Mutations in a nanobody directed at ClpS

The target was ClpS, the bacterial adapter protein that delivers substrates to the ATP-dependent Clp protease. The site comprised a loop and two neighbouring helical stretches, with both nonpolar and acidic side chains. The binder was a nanobody of 118 residues, and each chain is numbered sequentially, not by an antibody scheme. All structures and changes in binding were predicted by computation, and none was checked by measurement.

Target sequence: MATEPGQHRGTAILEREEARDAKPPRWKVVLLNDDYTTMEFVIHVLKSYFHKSHAEATELMLTVHEQGSAVAGVYSRDIAETKVAQVQAAATAEGHPLRCRAEPE

Starting nanobody: QVQLVESGGGLVQAGGSLRLSCAASGSTSRLYLMGWYRQAPGKQRDFLAVIDSDGNTTYADSVKGRFTISRDNAKNTAYLQMNSLKVEDTAVYYCAAALEGGPMRLYWGQGTQVTVSS

Computed backbone of the complex, before any changes:
Amino acid sequence: MATEPGQHRGTAILEREEARDAKPPRWKVVLLNDDYTTMEFVIHVLKSYFHKSHAEATELMLTVHEQGSAVAGVYSRDIAETKVAQVQAAATAEGHPLRCRAEPE
Amino acid sequence: QVQLVESGGGLVQAGGSLRLSCAASGSTSRLYLMGWYRQAPGKQRDFLAVIDSDGNTTYADSVKGRFTISRDNAKNTAYLQMNSLKVEDTAVYYCAAALEGGPMRLYWGQGTQVTVSS
Repeated sequence: MATEPGQHRGTAILEREEARDAKPPRWKVVLLNDDYTTMEFVIHVLKSYFHKSHAEATELMLTVHEQGSAVAGVYSRDIAETKVAQVQAAATAEGHPLRCRAEPE
Repeated sequence: QVQLVESGGGLVQAGGSLRLSCAASGSTSRLYLMGWYRQAPGKQRDFLAVIDSDGNTTYADSVKGRFTISRDNAKNTAYLQMNSLKVEDTAVYYCAAALEGGPMRLYWGQGTQVTVSS
């Protein structure tokens, strides 16, 4: 019975995440204002990657302008980092300098 | 450059109605958004409503159902119909506008005072 096995390695398959923390912190994805990215592109990003309605995206875009930044969503770290990567790739593809980052909540 | 001129402010009793107008002039051929904000003394400026060139509207929750934004694209004018006014609606109301294809930048009017008395 050689394998009480999976307790260390977890048979290959299951490097289960073992979060030792009681609760992983949430991460904010923040969009930043700039002088070149169009309002339409920011609305597109919020609808496409953050699943905002048109109304919600419009209000958030205006907040980015007025406040210099706005929180587009709050997620687990892995999801927040994925959202940042998606936004940065979309901005680069369309030639916009839009900045996006993940910050602990 | 876009210039915005608000009109229609004034004194009104609680429960009453008021209609604000905002006329845009200057380089208006690409006018994309027109909207309304307000600022009460000692408070931050609050978003109220915005309308795009296709007529899609967005409202702050605090005024949804009481305020209606509309626009006349031929006149480059936006309107804010305010119904069921409350004393807490007392503020300076500002028109704002943004151009299509431009950066995230708003043009602002000078504001019009709305005072709601009980």

In the starting model, the binder's CDR3 lay along the target loop N33 to T38 and reached the helical residues M39, E40 and H65. CDR2 met target H54 and A55, while the framework met target E59, L62 and E66. A script chose the mutations, making each on the running best, which was initially the starting design.

The first candidate carried L106T in CDR3, where the leucine packed against target M39, L62 and H65 and made a backbone hydrogen bond to H65. Once L106T was introduced, the predicted interaction weakened greatly. The variant could not be placed reliably on the target. Threonine is shorter and more polar, and probably could not cover this largely nonpolar patch.

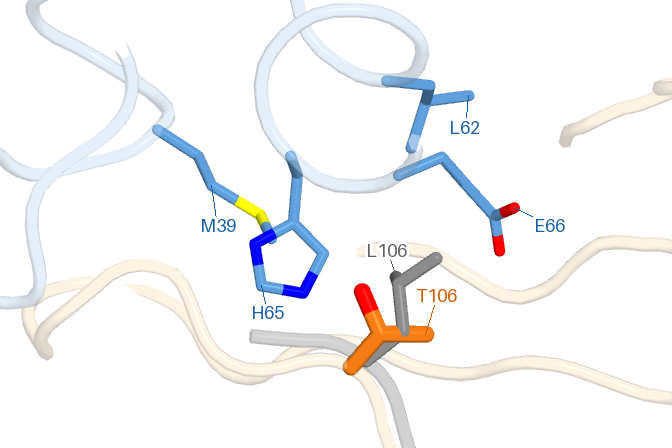
L106T beside target M39, L62, H65 and E66, with the old side chain in gray, the new one in orange and target residues in blue. These views use one predicted model apiece and draw its polar contacts as dashes; the text goes by what most predictions agree on, which may be fewer bonds.

G102P replaced a CDR3 glycine that only grazed target T37, T38 and M39. Computed scoring placed it about level with the running best, and it was not retained. The proline brushed target D35 and Y36 instead. Binder M104 exchanged target N33 and V42 for D35 and T38, and binder L106 lost its hydrogen bond to target H65, so gains and losses may have cancelled.

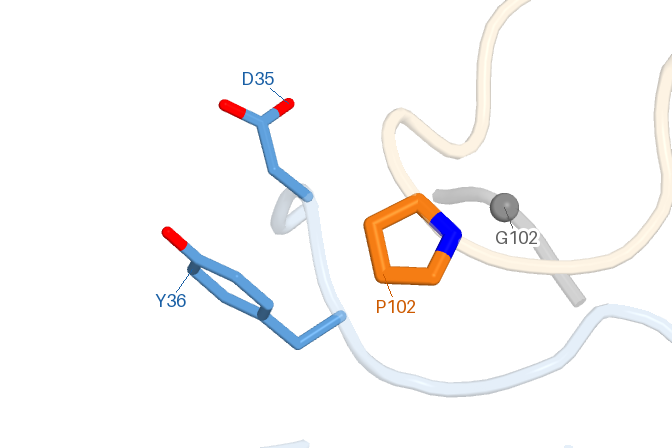
G102P with target D35 and Y36, the old binder laid onto the new pose.

In CDR2, T57D altered a residue in faint contact with target A55. It was predicted to leave the nanobody about as good a binder, and the running best stood. The aspartate was equally peripheral, which presumably gave its charge little to act on.

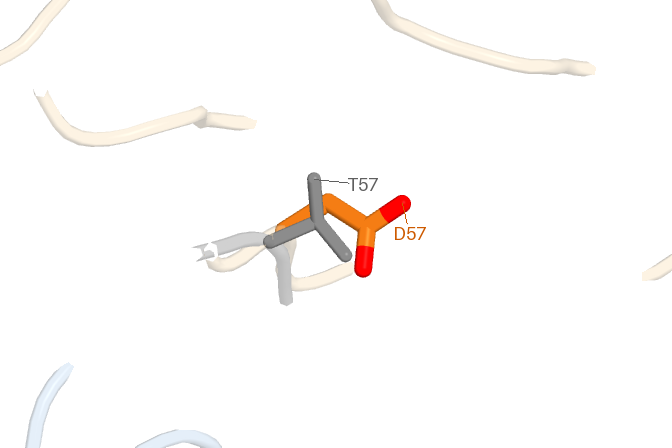
T57D, with no target residue close enough to be drawn.

L99R changed a CDR3 leucine that had no consistent contact with the target. With L99R in place, the target was predicted to be engaged far better, and this candidate became the running best. The arginine made no lasting contact either, although binder Y32 now packed against target M39. The contacts hardly explained so large a gain, which may have reflected a better-positioned loop or longer-range attraction to the acidic site.

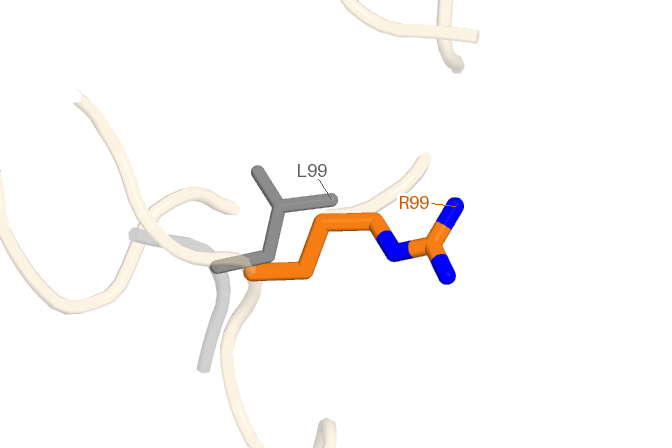
L99R, with no target residue near enough to be shown.

The next candidate added Y32R in CDR1, where the tyrosine rested against target M39, E40 and I43. Once it was introduced, the modelled interaction weakened sharply, and no dependable pose emerged. Arginine could in principle pair with target E40, but the aromatic ring's cover of the methionine and isoleucine apparently mattered more.

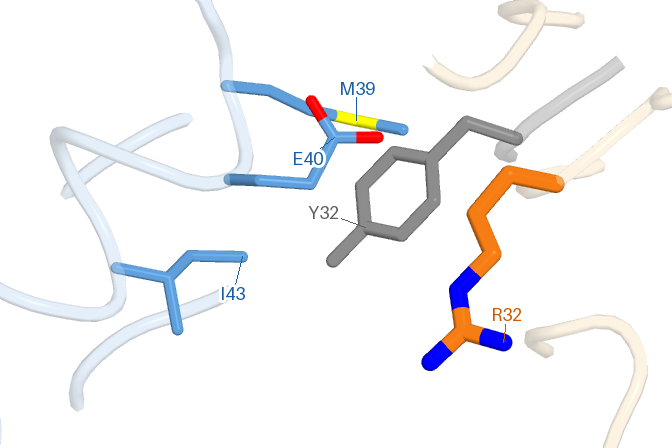
Y32R beside target M39, E40 and I43.

G102D returned to the CDR3 glycine, which now lightly touched target T37 through E40. The prediction placed it far below the running best. The aspartate only skimmed target T38 and M39, and binder Y32 lost its packing on M39. A negative charge near target E40 may have been unfavorable, as may the loss of glycine's backbone freedom.

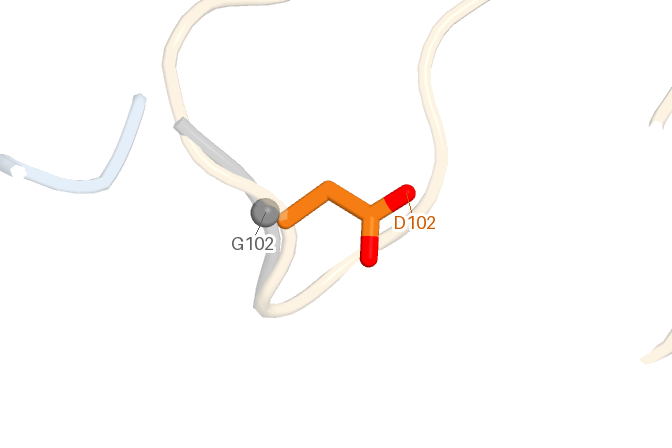
G102D, with no target residue within drawing distance.

L33Y enlarged a CDR1 leucine that sat just within reach of target M39, M61 and L62. It was predicted to leave the nanobody a much weaker binder. The complex could not be modelled with confidence, possibly because there was no room for a rigid ring and its hydroxyl among these nonpolar residues.

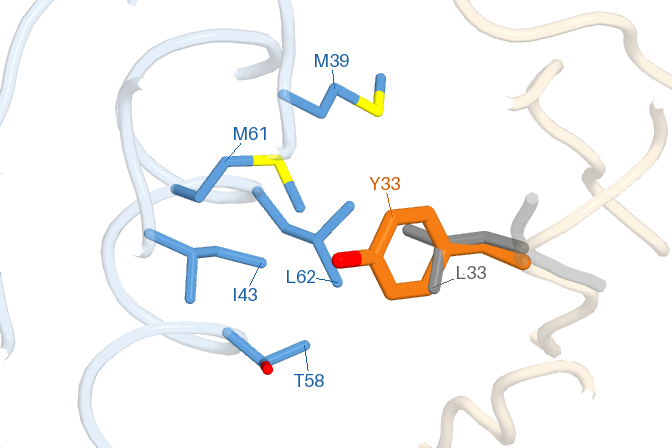
L33Y among target M39, I43, T58, M61 and L62.

T57P revisited the CDR2 threonine that grazed target A55. With T57P in place, the target was engaged better in the prediction, and the mutation joined L99R in the running best. The proline touched A55 just as lightly, so contacts did not account for the gain. Since aspartate had made little difference here, proline's restriction of the backbone may have steadied CDR2.

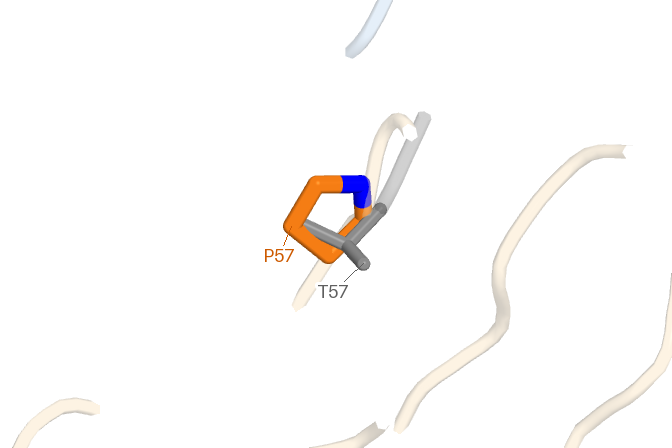
T57P, with no target residue close enough to appear.

G102P was then made on this new background, in which the glycine still lay loosely against target T37 through E40. Once it was introduced, the computed interaction weakened greatly. The proline packed on target Y36 and the pose shifted. Binder R45 formed a salt bridge with target E66, against which binder L106 and W108 also packed. However, binder Y37 lost its hydrogen bond and packing with E66, and binder Y32 left target I43. A mutation tolerated in the starting design thus seemed to disrupt the fit of the improved one.

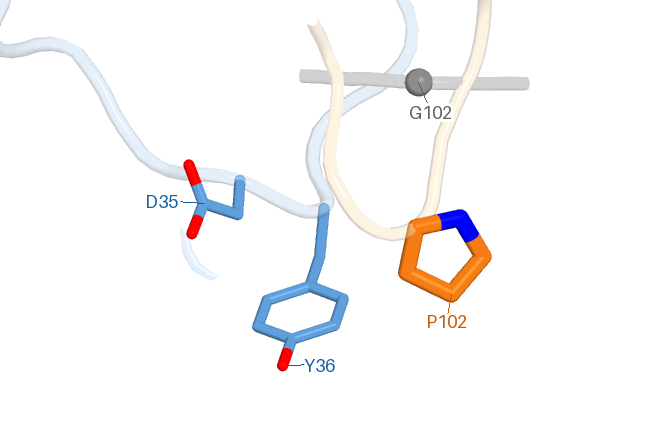
G102P with target D35 and Y36, the old binder superposed on the new pose.

T58I changed the binder's T58, a CDR2 residue packed against A55 and T58 of the target. Computed scoring put it far below the running best. The isoleucine kept both contacts and also reached target H54, so more contact did not mean a better design. Its extra bulk or the missing hydroxyl may have been responsible.

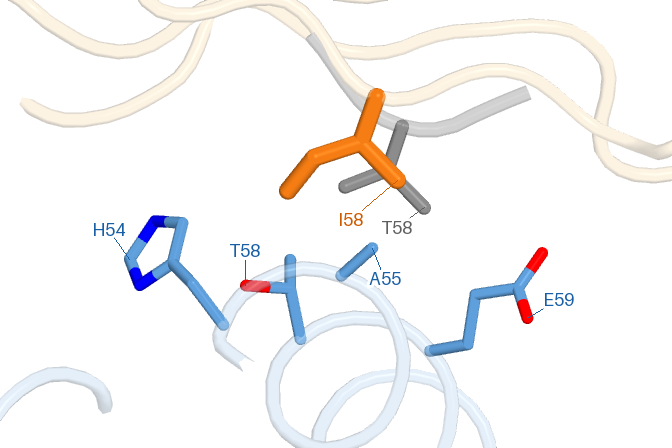
Binder T58I beside target H54, A55, T58 and E59.

G101S added a side chain to a CDR3 glycine whose backbone hydrogen-bonded to target E40. It was predicted to leave the nanobody a weaker binder. The serine held no stable contact with the target. Binder M104 gained a backbone hydrogen bond with target D35 and packing on T38 but left N33, while binder P103 left target Y36 and binder D52 lost its bond to target H54. The turn probably relied on a conformation that suited glycine.

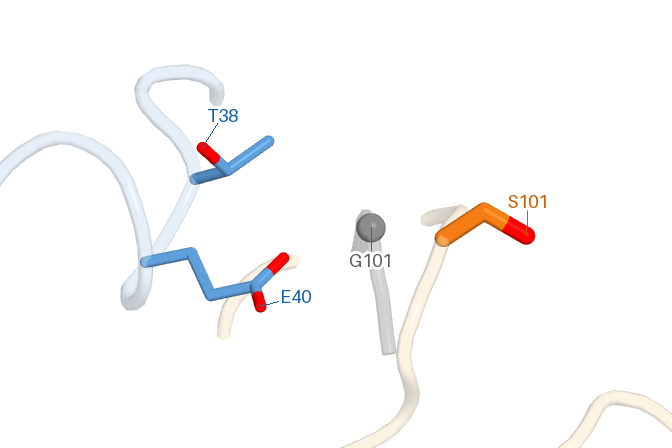
G101S near target T38 and E40.

L106E placed an acid at the CDR3 position that packed on target M39, L62 and H65. With L106E in place, the target was predicted to be engaged far worse. As with threonine, no reliable pose was found. Both results suggested a need for a sizeable nonpolar side chain, and glutamate may also have been repelled by target E66.

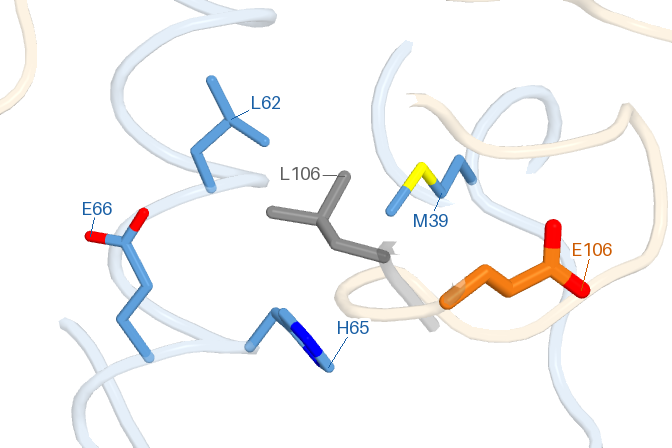
L106E with target M39, L62, H65 and E66, the variant laid onto the earlier design's pose.

P103Y replaced the CDR3 proline that leaned on target Y36. Once it was introduced, the modelled interaction weakened. The tyrosine packed on target D35 as well as Y36, and binder M104 gained target M61 and H65. However, M104 lost its contact with target N33 and its backbone hydrogen bond with T37, suggesting that proline had held the loop in register.

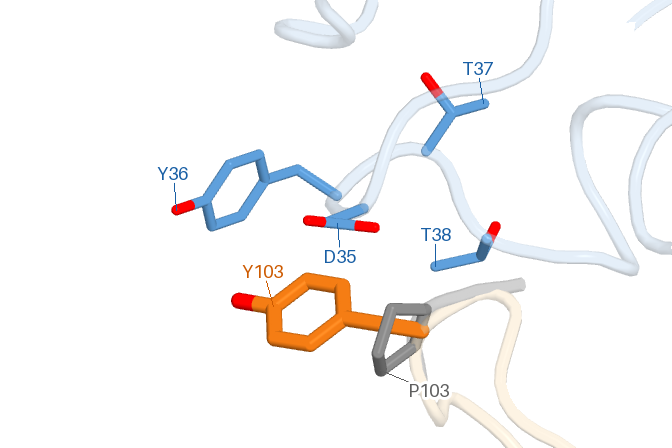
P103Y beside target D35, Y36, T37 and T38.

T58S removed a methyl group from the CDR2 threonine that packed on target A55 and T58. The prediction placed it far below the running best. The serine kept A55 but no longer reached the target's T58. Together with the isoleucine result, this suggested that the position needed both the size and the polarity of threonine.

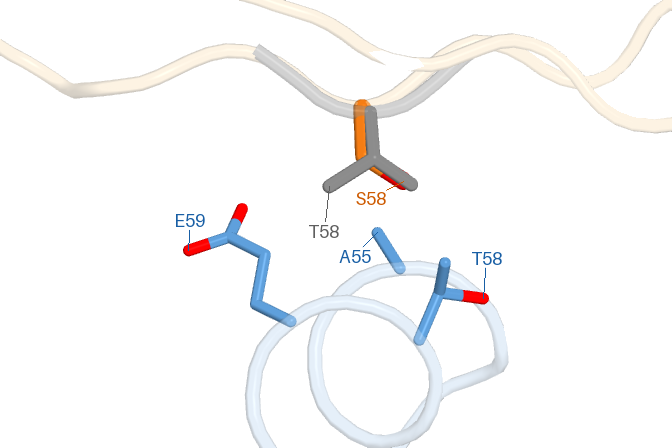
Binder T58S beside target A55, T58 and E59.

A98G trimmed a CDR3 alanine that packed against target M39. It was predicted to leave the nanobody a stronger binder, and it was carried forward. The glycine scarcely touched M39, but binder L33 now packed on that residue and binder G102 formed a backbone-to-backbone hydrogen bond with it. Binder M104 also packed on target M61. Removing the methyl group probably let the surrounding loops settle closer to the target.

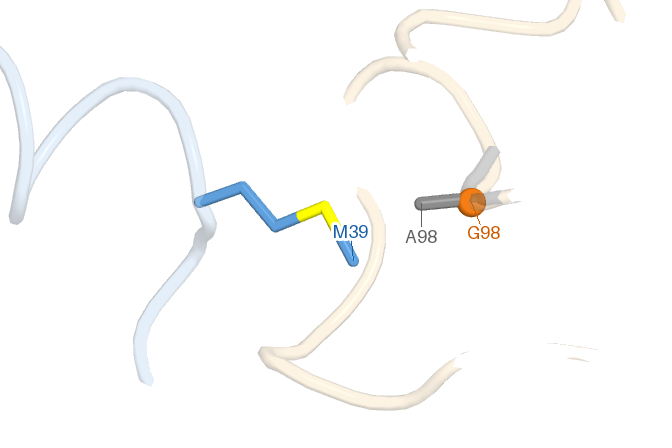
A98G beside target M39.

G102P was made again, now at a glycine hydrogen-bonded to the backbone of target M39. With G102P in place, the target was engaged far worse in the prediction. The proline packed on target Y36 and binder M104 gained a backbone bond with target D35. The hydrogen bond to M39 was lost, as were those from binder G101 to target E40 and binder D52 to target H54, and binder P103 left Y36. Proline lacks an amide hydrogen and restricts the backbone, and across its appearances it seemed costly only once other mutations had improved the fit.

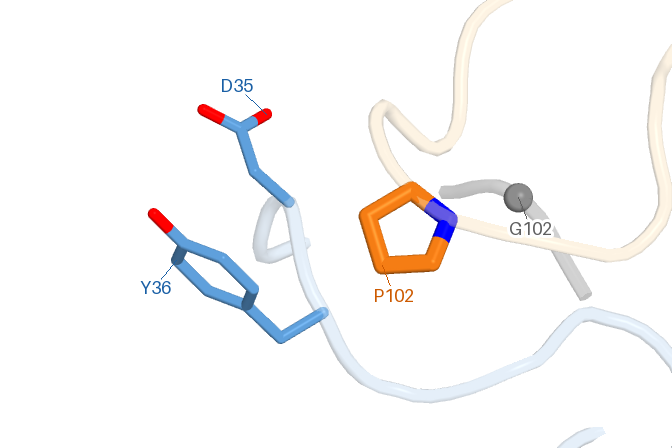
G102P next to target D35 and Y36, the old binder overlaid on the new pose.

The best design overall combined T57P, A98G and L99R. It was predicted to bind far better than the starting nanobody, with a confidently modelled interface.

Final nanobody: QVQLVESGGGLVQAGGSLRLSCAASGSTSRLYLMGWYRQAPGKQRDFLAVIDSDGNPTYADSVKGRFTISRDNAKNTAYLQMNSLKVEDTAVYYCAAGREGGPMRLYWGQGTQVTVSS

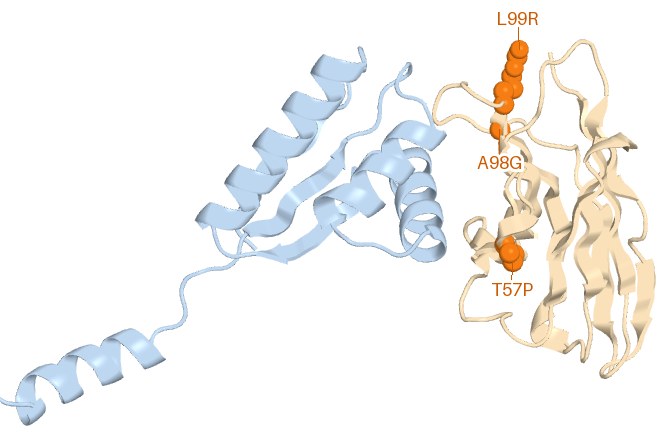
The whole final complex, with the target in pale blue, the binder in pale orange and side chains that differ from the start as orange spheres.

The predictions favored a binder that surrounded target M39 and its nonpolar neighbours with well-fitted side chains. These were an aromatic ring at binder position 32, leucines at 33 and 106, and M104, which also bonded to the backbone of target T37. Binder F47 and V50 covered target L62, while binder Y37 and D52 hydrogen-bonded to target E66 and H54, although none of these, nor M104, was varied. In CDR3, the models preferred glycines at 101 and 102, bonded to target E40 and M39, followed by proline at 103 against target Y36. In CDR2 they preferred threonine at 58 to either a larger or a smaller residue.

The predicted gains came from binder positions with little direct contact in the final design: proline at 57, glycine at 98 and arginine at 99. The predictions argued against polar or charged replacements at binder positions 32 and 106, a bulky ring at 33 or 103, and side chains on the glycines at 101 and 102, even where the replacement made new contacts.